Tuning a minibinder against a Vigna FAS1 domain

The target was a FAS1 domain-containing protein from Vigna, possibly just one domain of it. Its site was a largely hydrophobic surface formed by helices, neighbouring strands and loops.

Target sequence: MVDPTSSTPSPPTQQINNNFDGLIGATYFGALISILSSDNGTVPPFSATIFLPRDPALDRPVPDPLLLPYHVVPQRLSFSDLLLLSRRARLPTLLTGKTISVTDNSPANFSIDHIPLIHPDLLSTPYLAVHGIQSFLNYSSDSG

Starting binder: SEEEIESLEELASFLKEIFLEEIEEMYKNMDPNDEEMLKFLENEKKKFEKDEKLFEKIMERMKKALQ

Predicted structure:
């Protein structure tokens, strides 16, 4: 018989009341809602790429409204398209005047702004490409 | 465009499928007498349901904007 304090399916501690780092589906769904709501529910550009963070620290009552536009690129880039970019390539974002940088362009370790792409091609349609990244991008520190 | 809305709906459905699989796995692996974990999982399901309703409202608004 397993003690519930010692057999949780998540972090090394037994803190069941802690958020499980946001179940992955719920975490990405919440990020999607935030992106779609941050601009009064405006339809994304005709062709777009969305980088959805899997950040368990996403707290819905503490939004930085500029953070989420930084995660949207107004051109459709599948993972195949991303792999064609040069290291240090810069991608425009919906946050005016801010770009994200390809910091590693290898297939196994692709990263933007030093944040790994952990679920490439989470969704890929002719109009929209969506990729999961490890955490929120930070537009305030452009040391890429 | 209508195709982008359909793509977003497909994404939402995919993320829901992932969430439901994760929830089911946690129910299977938890101690059935762990009332705190049970409350946590039920609360997560309720929060997800609220997010789904908001998503549907956003999609409806986008569909009206395309008319």
């Amino acid at each position: 018989m397993v003690d519930p304090t010692s057999s949780t399916p998540s972090p090394p501690t037994q803190q069941i009341n802690n958020n499980f780092d946001g179940l992955i589906g719920a975490t990405y769904f919440g990020a999607l809602i935030s992106i779609l709501s941050s601009d009064n529910g405006t339809v994304p550009p005709f062709s777009a790429t969305i980088f959805l963070p899997r950040d368990p620290a996403l707290d819905r009552p503490v939004p930085d409204p500029l953070l989420l536009p930084y995660h949207v690129v107004p051109q459709r880039l599948s993972f195949s398209d991303l792999l064609l970019l040069s290291r240090r390539a810069r991608l425009p974002t919906l946050l005016t005047g801010k770009t994200i940088s390809v910091t590693d362009n290898s297939p196994a370790n692709f990263s933007i702004d030093h944040i790994p792409l952990i679920h490439p091609d989470l969704l890929s349609t002719p109009y929209l490409a969506v990729h999961g990244i490890q955490s929120f991008l930070n537009y305030s520190s452009d040391s890429g | 465009s209508e195709e982008e809305i359909e793509s977003l709906e497909e994404l939402a459905s995919f993320l829901k499928e992932i969430f439901l699989e994760e929830i089911e796995e946690m129910y299977k692996n938890m101690d059935p007498n762990d009332e705190e974990m049970l409350k946590f999982l039920e609360n997560e399901k309720k929060k997800f349901e609220k997010d789904e309703k908001l998503f549907e409202k956003i999609m409806e608004r986008m569909k009206k904007a395309l008319q």

All structures and outcomes here were computed, and none was tested experimentally. The binder had 67 residues and two helices. Each step made substitutions in the best design so far and was compared with it.

Step 1 tried L11E, F14Y and F48R, and was predicted to be very damaging. The variant could not be placed reliably. Binder L11 had sat against target L32, L123 and V130, where burying a charge would probably be costly, though the other substitutions may have contributed.

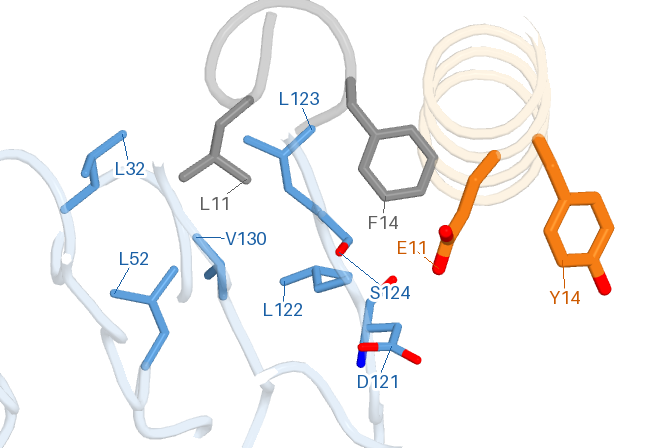
L11E and F14Y overlaid on the earlier pose near target L32, L122, L123 and V130, with old side chains gray, new ones orange and target residues blue. Throughout, dashed lines are the polar contacts of just the one model drawn; a bond that most other predictions lack is treated as absent in the text.

Step 2, with E4L, M26K and F48K, was predicted to be tolerated but no better, and was not kept. Binder L4 gave up a backbone hydrogen bond to target F46 and reached target A48 and L128. Binder K26 only grazed target L23, while binder K48 still lay against target F29. Gains and losses may have cancelled.

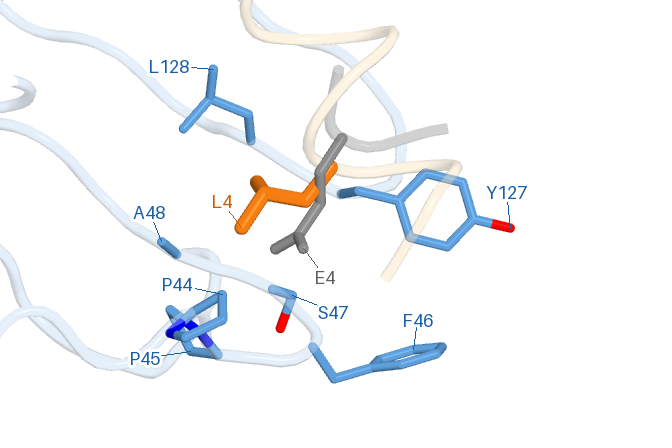
E4L near target P45, F46, A48 and L128.

With S7D, E42D and I58V in step 3, the modelled interaction got stronger, making this the best design so far. Binder D7 kept serine's contact with target L128 and added a hydrogen bond to target T125, whose hydroxyl would suit a carboxylate. That was a plausible source of the gain, since binder V58 simply stayed on target L36 and position 42 had no lasting contact.

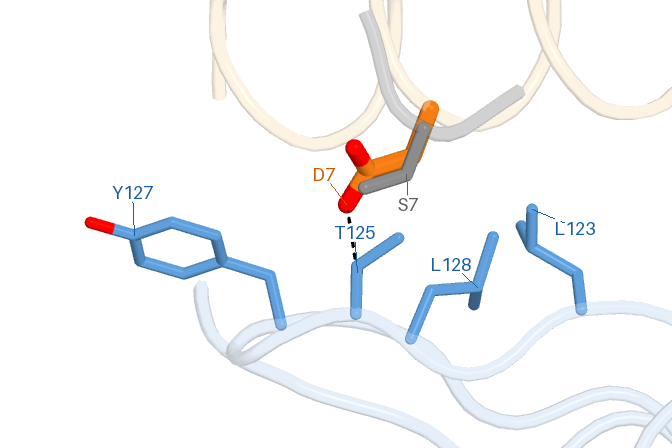
S7D beside target T125 and L128.

Step 4 combined F14W, F19L and F55M and ranked far lower. The binder shifted, its W14 lost target L122, and its L19 lost target L23. In helix 2, M55 retained target F29 and I33, so the trouble may have been a poorer fit along helix 1.

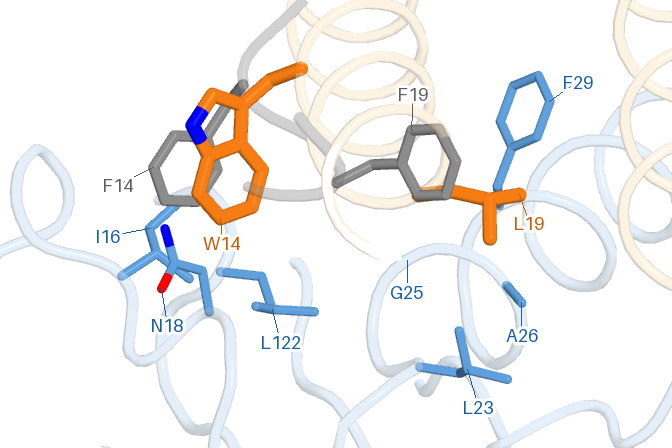
F19L and F14W with target L23, G25, A26 and L122.

For E10M, A12E and E22D in step 5, the predicted effect was strongly negative. Binder E22 had hydrogen bonded to the backbone of target I24 and G25, and aspartate, one carbon shorter, apparently could not reach. Binder M10 stayed on target L123, while binder E12 put a charge beside target F29, another possible cost.

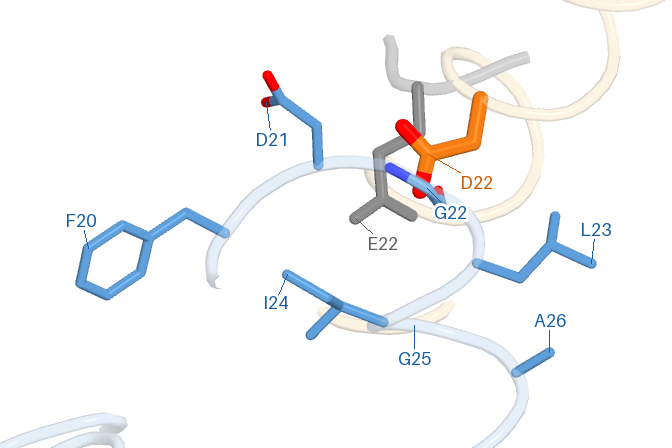
E22D near target G22, L23, I24 and G25.

Step 6 introduced D7A, I18E and F19Q, giving what was expected to be a much weaker binder. The pose moved, and binder A7 could not hydrogen bond to target T125. Binder positions 18 and 19 both left target G25, suggesting that this flat patch preferred a nonpolar cover.

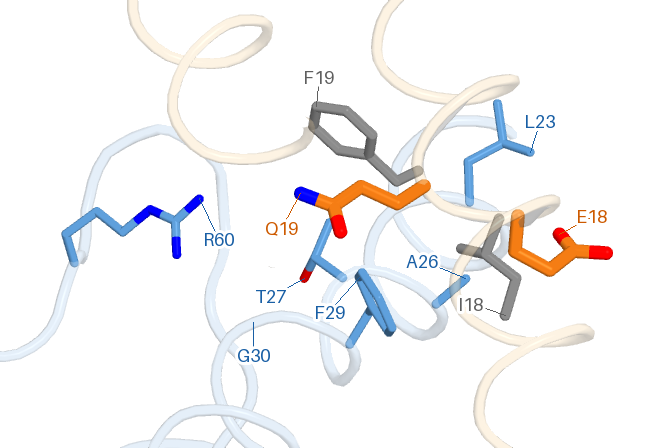
F19Q and I18E near target L23, A26 and T27, with the old binder overlaid on the new pose.

L8Y, F14N and L15Q, in step 7, ranked far lower, with no dependable pose. Binder L8 had touched target L36 and L128, and binder L15 had covered target Y28 and F29. Extra bulk at position 8 and polar amides at 14 and 15 could each have disrupted the hydrophobic face.

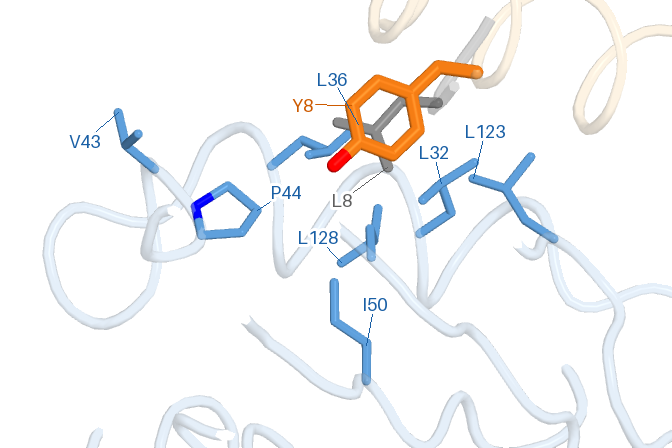
L8Y near target L32, L36 and L128.

In step 8, L11F, F14Y and K50Y made the modelled interaction weaker. Binder F11 kept leucine's partners and added target L52 and L122, but binder Y14 nearly lost target L122 and binder E10 left target L123. The larger ring at 11 perhaps crowded its neighbours. Binder position 50 stayed off the target.

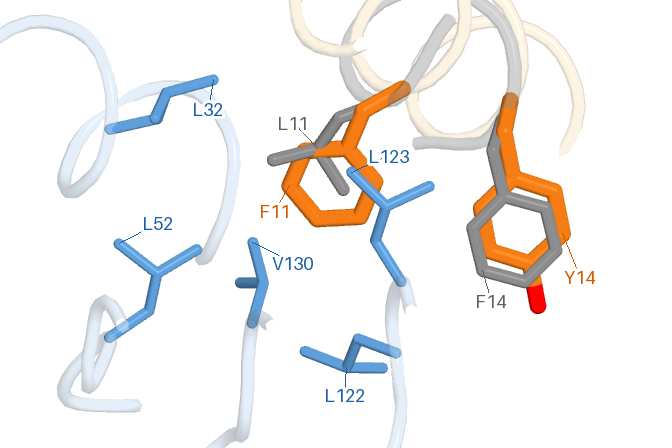
L11F and F14Y among target L32, L52, L122, L123 and V130.

Step 9 brought E4M, F14V and L54K, which were predicted to be advantageous and were carried forward alongside those of step 3. Binder M4 traded a backbone hydrogen bond to target S47 for packing against target P44, S47, Y127 and L128, a mostly nonpolar niche that plausibly suited a flexible methionine. Binder K54 settled more firmly on target I33, presumably through its carbon chain. Binder V14 only brushed target L122 and L123, so a ring there appeared dispensable.

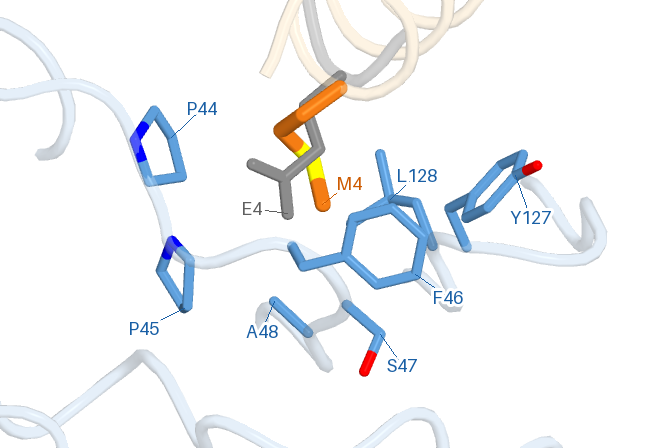
E4M among target P44, S47, Y127 and L128.

N29K, E52L and K54F ranked lower in step 10. Binder K29 lost a faint contact with target Q15, binder L52 remained on target F29, and binder F54 added target S37. However, binder F55 left target I33 and binder V58 left target L36, so the new ring may have disturbed helix 2's seating.

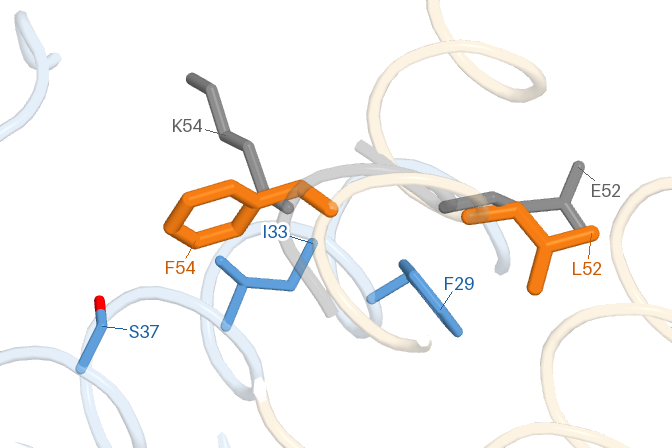
K54F and E52L beside target F29, I33 and S37.

The predicted effect of step 11, made up of D34A, E44D and F48W, was strongly negative, and no reliable complex emerged. Binder E44 had touched target L23, and binder F48 had fitted against target A26 and F29. Tryptophan may have been too large, although the shortened acid or the loop change could also have mattered.

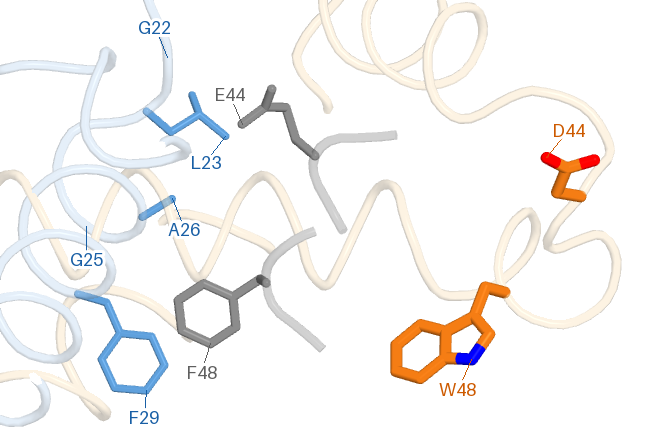
F48W and E44D overlaid on the earlier pose near target L23, A26 and F29.

After E3W, E22V and N29T in step 12, the design was expected to be a weaker binder. Binder W3 spread from target Y127 onto F46, S47 and L128, but binder M4 lost the last two, as though they competed for space. Binder V22 could not make glutamate's hydrogen bonds, and binder T29 sat clear of the target.

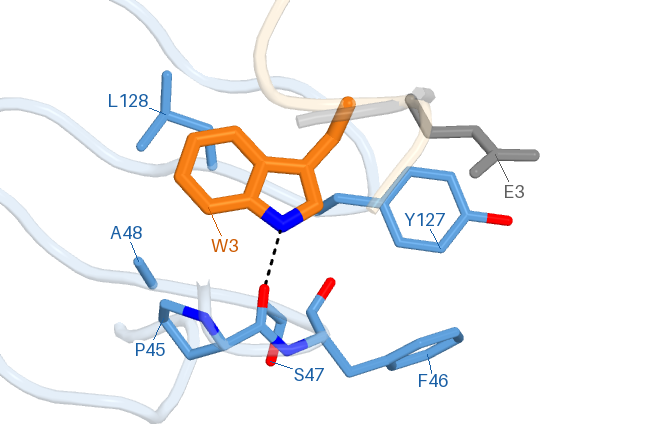
E3W near target F46, S47, Y127 and L128.

Step 13 tested M4L, L15I and D31I, and the modelled interaction got much weaker. In a shifted pose, binder L4 lost all of methionine's partners, and binder I15 held target Y28 but not F29. Branching closer to the backbone may have spoiled the fit. Binder position 31, in the loop, stayed out of contact.

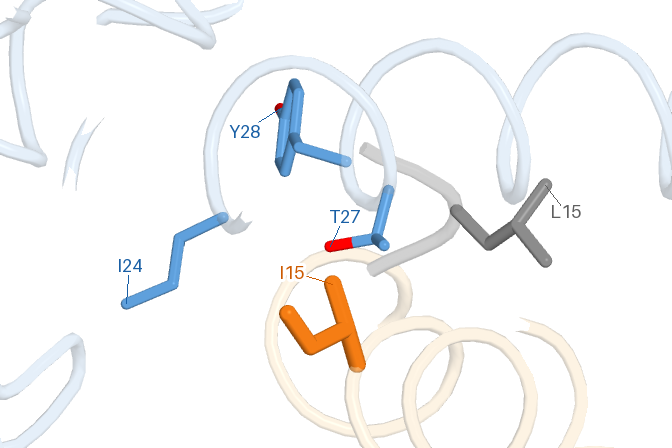
L15I near target Y28, with the old binder overlaid on the new pose.

D34L, M37K and V58L were predicted to be very damaging in step 14, leaving the pose uncertain. Of the original binder residues, only V58 had steadily touched the target, at L36. Since isoleucine had also fitted there, the contacts did not explain so large a drop.

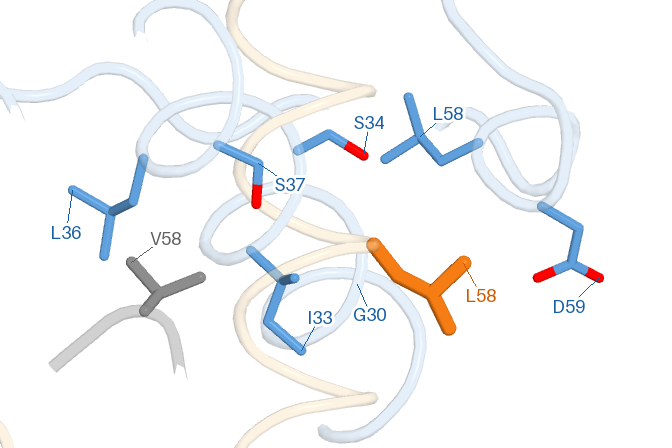
V58L overlaid on the earlier pose near target I33, L36 and S37.

Step 15 used E22I, K47E and D51E and ranked far lower. Binder I22 lost the hydrogen bonds to target I24 and G25, and the charge reversal at binder position 47 removed a salt bridge to target D59. Both losses probably hurt, whereas binder E51 retained target F29 and I33.

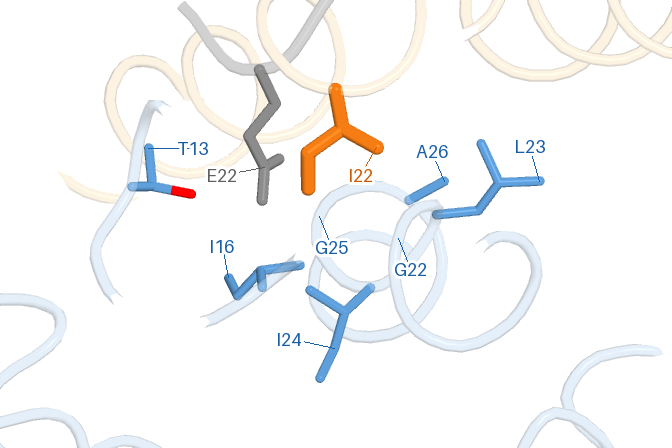
E22I near target G22, I24 and G25.

With S1W, M4L and A65V in step 16, the predicted effect was strongly negative. Binder W1 and V65 lost light contacts around target V43, and binder L4 kept only target P44. Leucine had been tolerated in place of glutamate in step 2, but seemed a poor replacement for methionine.

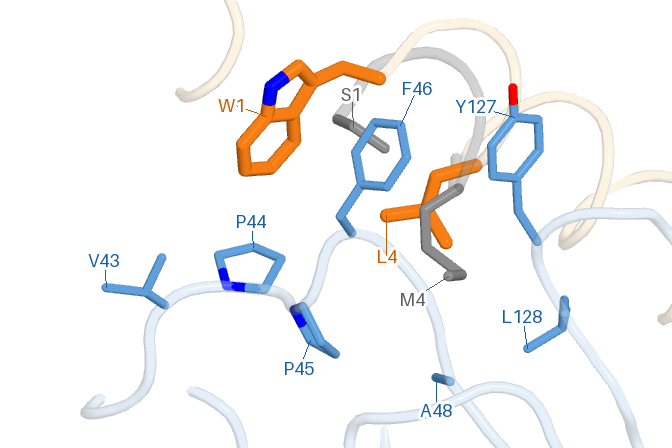
M4L and S1W near target V43, P44, Y127 and L128.

Step 17 made N29P, F48V and E52D, and ranked lower. Binder V48 still touched target A26 and F29, and binder D52 still touched target F29, so the contacts offered little explanation. Smaller side chains may have covered less surface, or proline may have strained the end of helix 1.

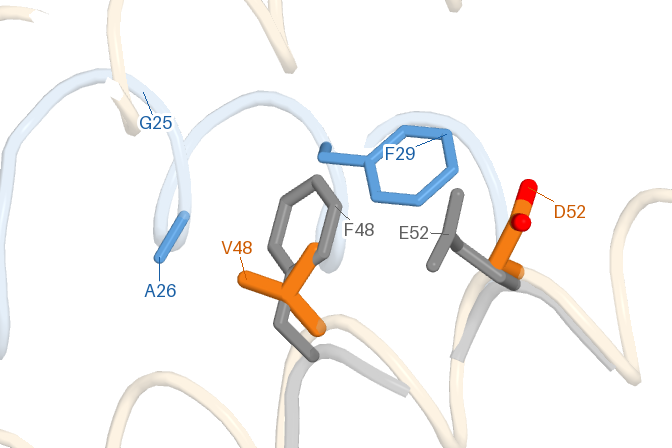
F48V and E52D beside target A26 and F29.

The best design overall came from step 9 and carried E4M, S7D, F14V, E42D, L54K and I58V. It ranked far higher than the start, with a confidently predicted interface.

Final binder: SEEMIEDLEELASVLKEIFLEEIEEMYKNMDPNDEEMLKFLDNEKKKFEKDEKKFEKVMERMKKALQ

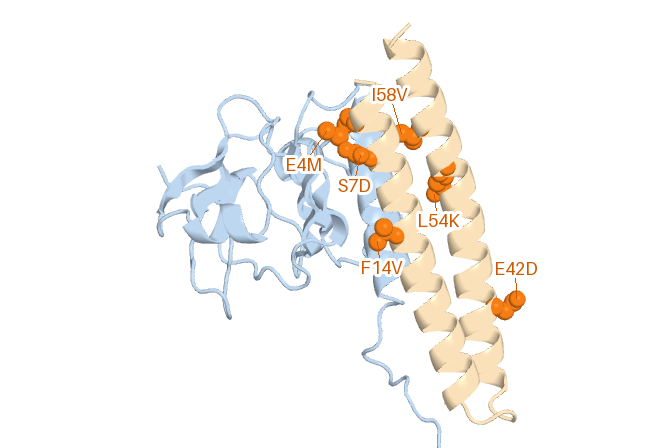
The final complex, with the target pale blue, the binder pale orange and side chains changed from the start as orange spheres.

Substitutions always came in groups, so individual preferences remained inferences. The predictions favored a well-fitted hydrophobic face, with binder L8 on target L36, L11 on target L32, L123 and V130, L15 on target Y28 and F29, and I18 and F19 over target G25. Binder F48 and F55 completed the cover of target F29, and methionine at binder position 4 suited the niche by target Y127 and L128.

Around that face, the predictions favored aspartate at binder position 7 for target T125, lysine at 47 for target D59, and glutamate at 22 for the backbone of target I24 and G25. Every variant replacing that glutamate lost its hydrogen bonds and ranked lower. The things to avoid were polar replacements at binder positions 11, 15, 18 and 19, and larger rings at 3, 8, 11, 14, 48 or 54, even when they added contacts.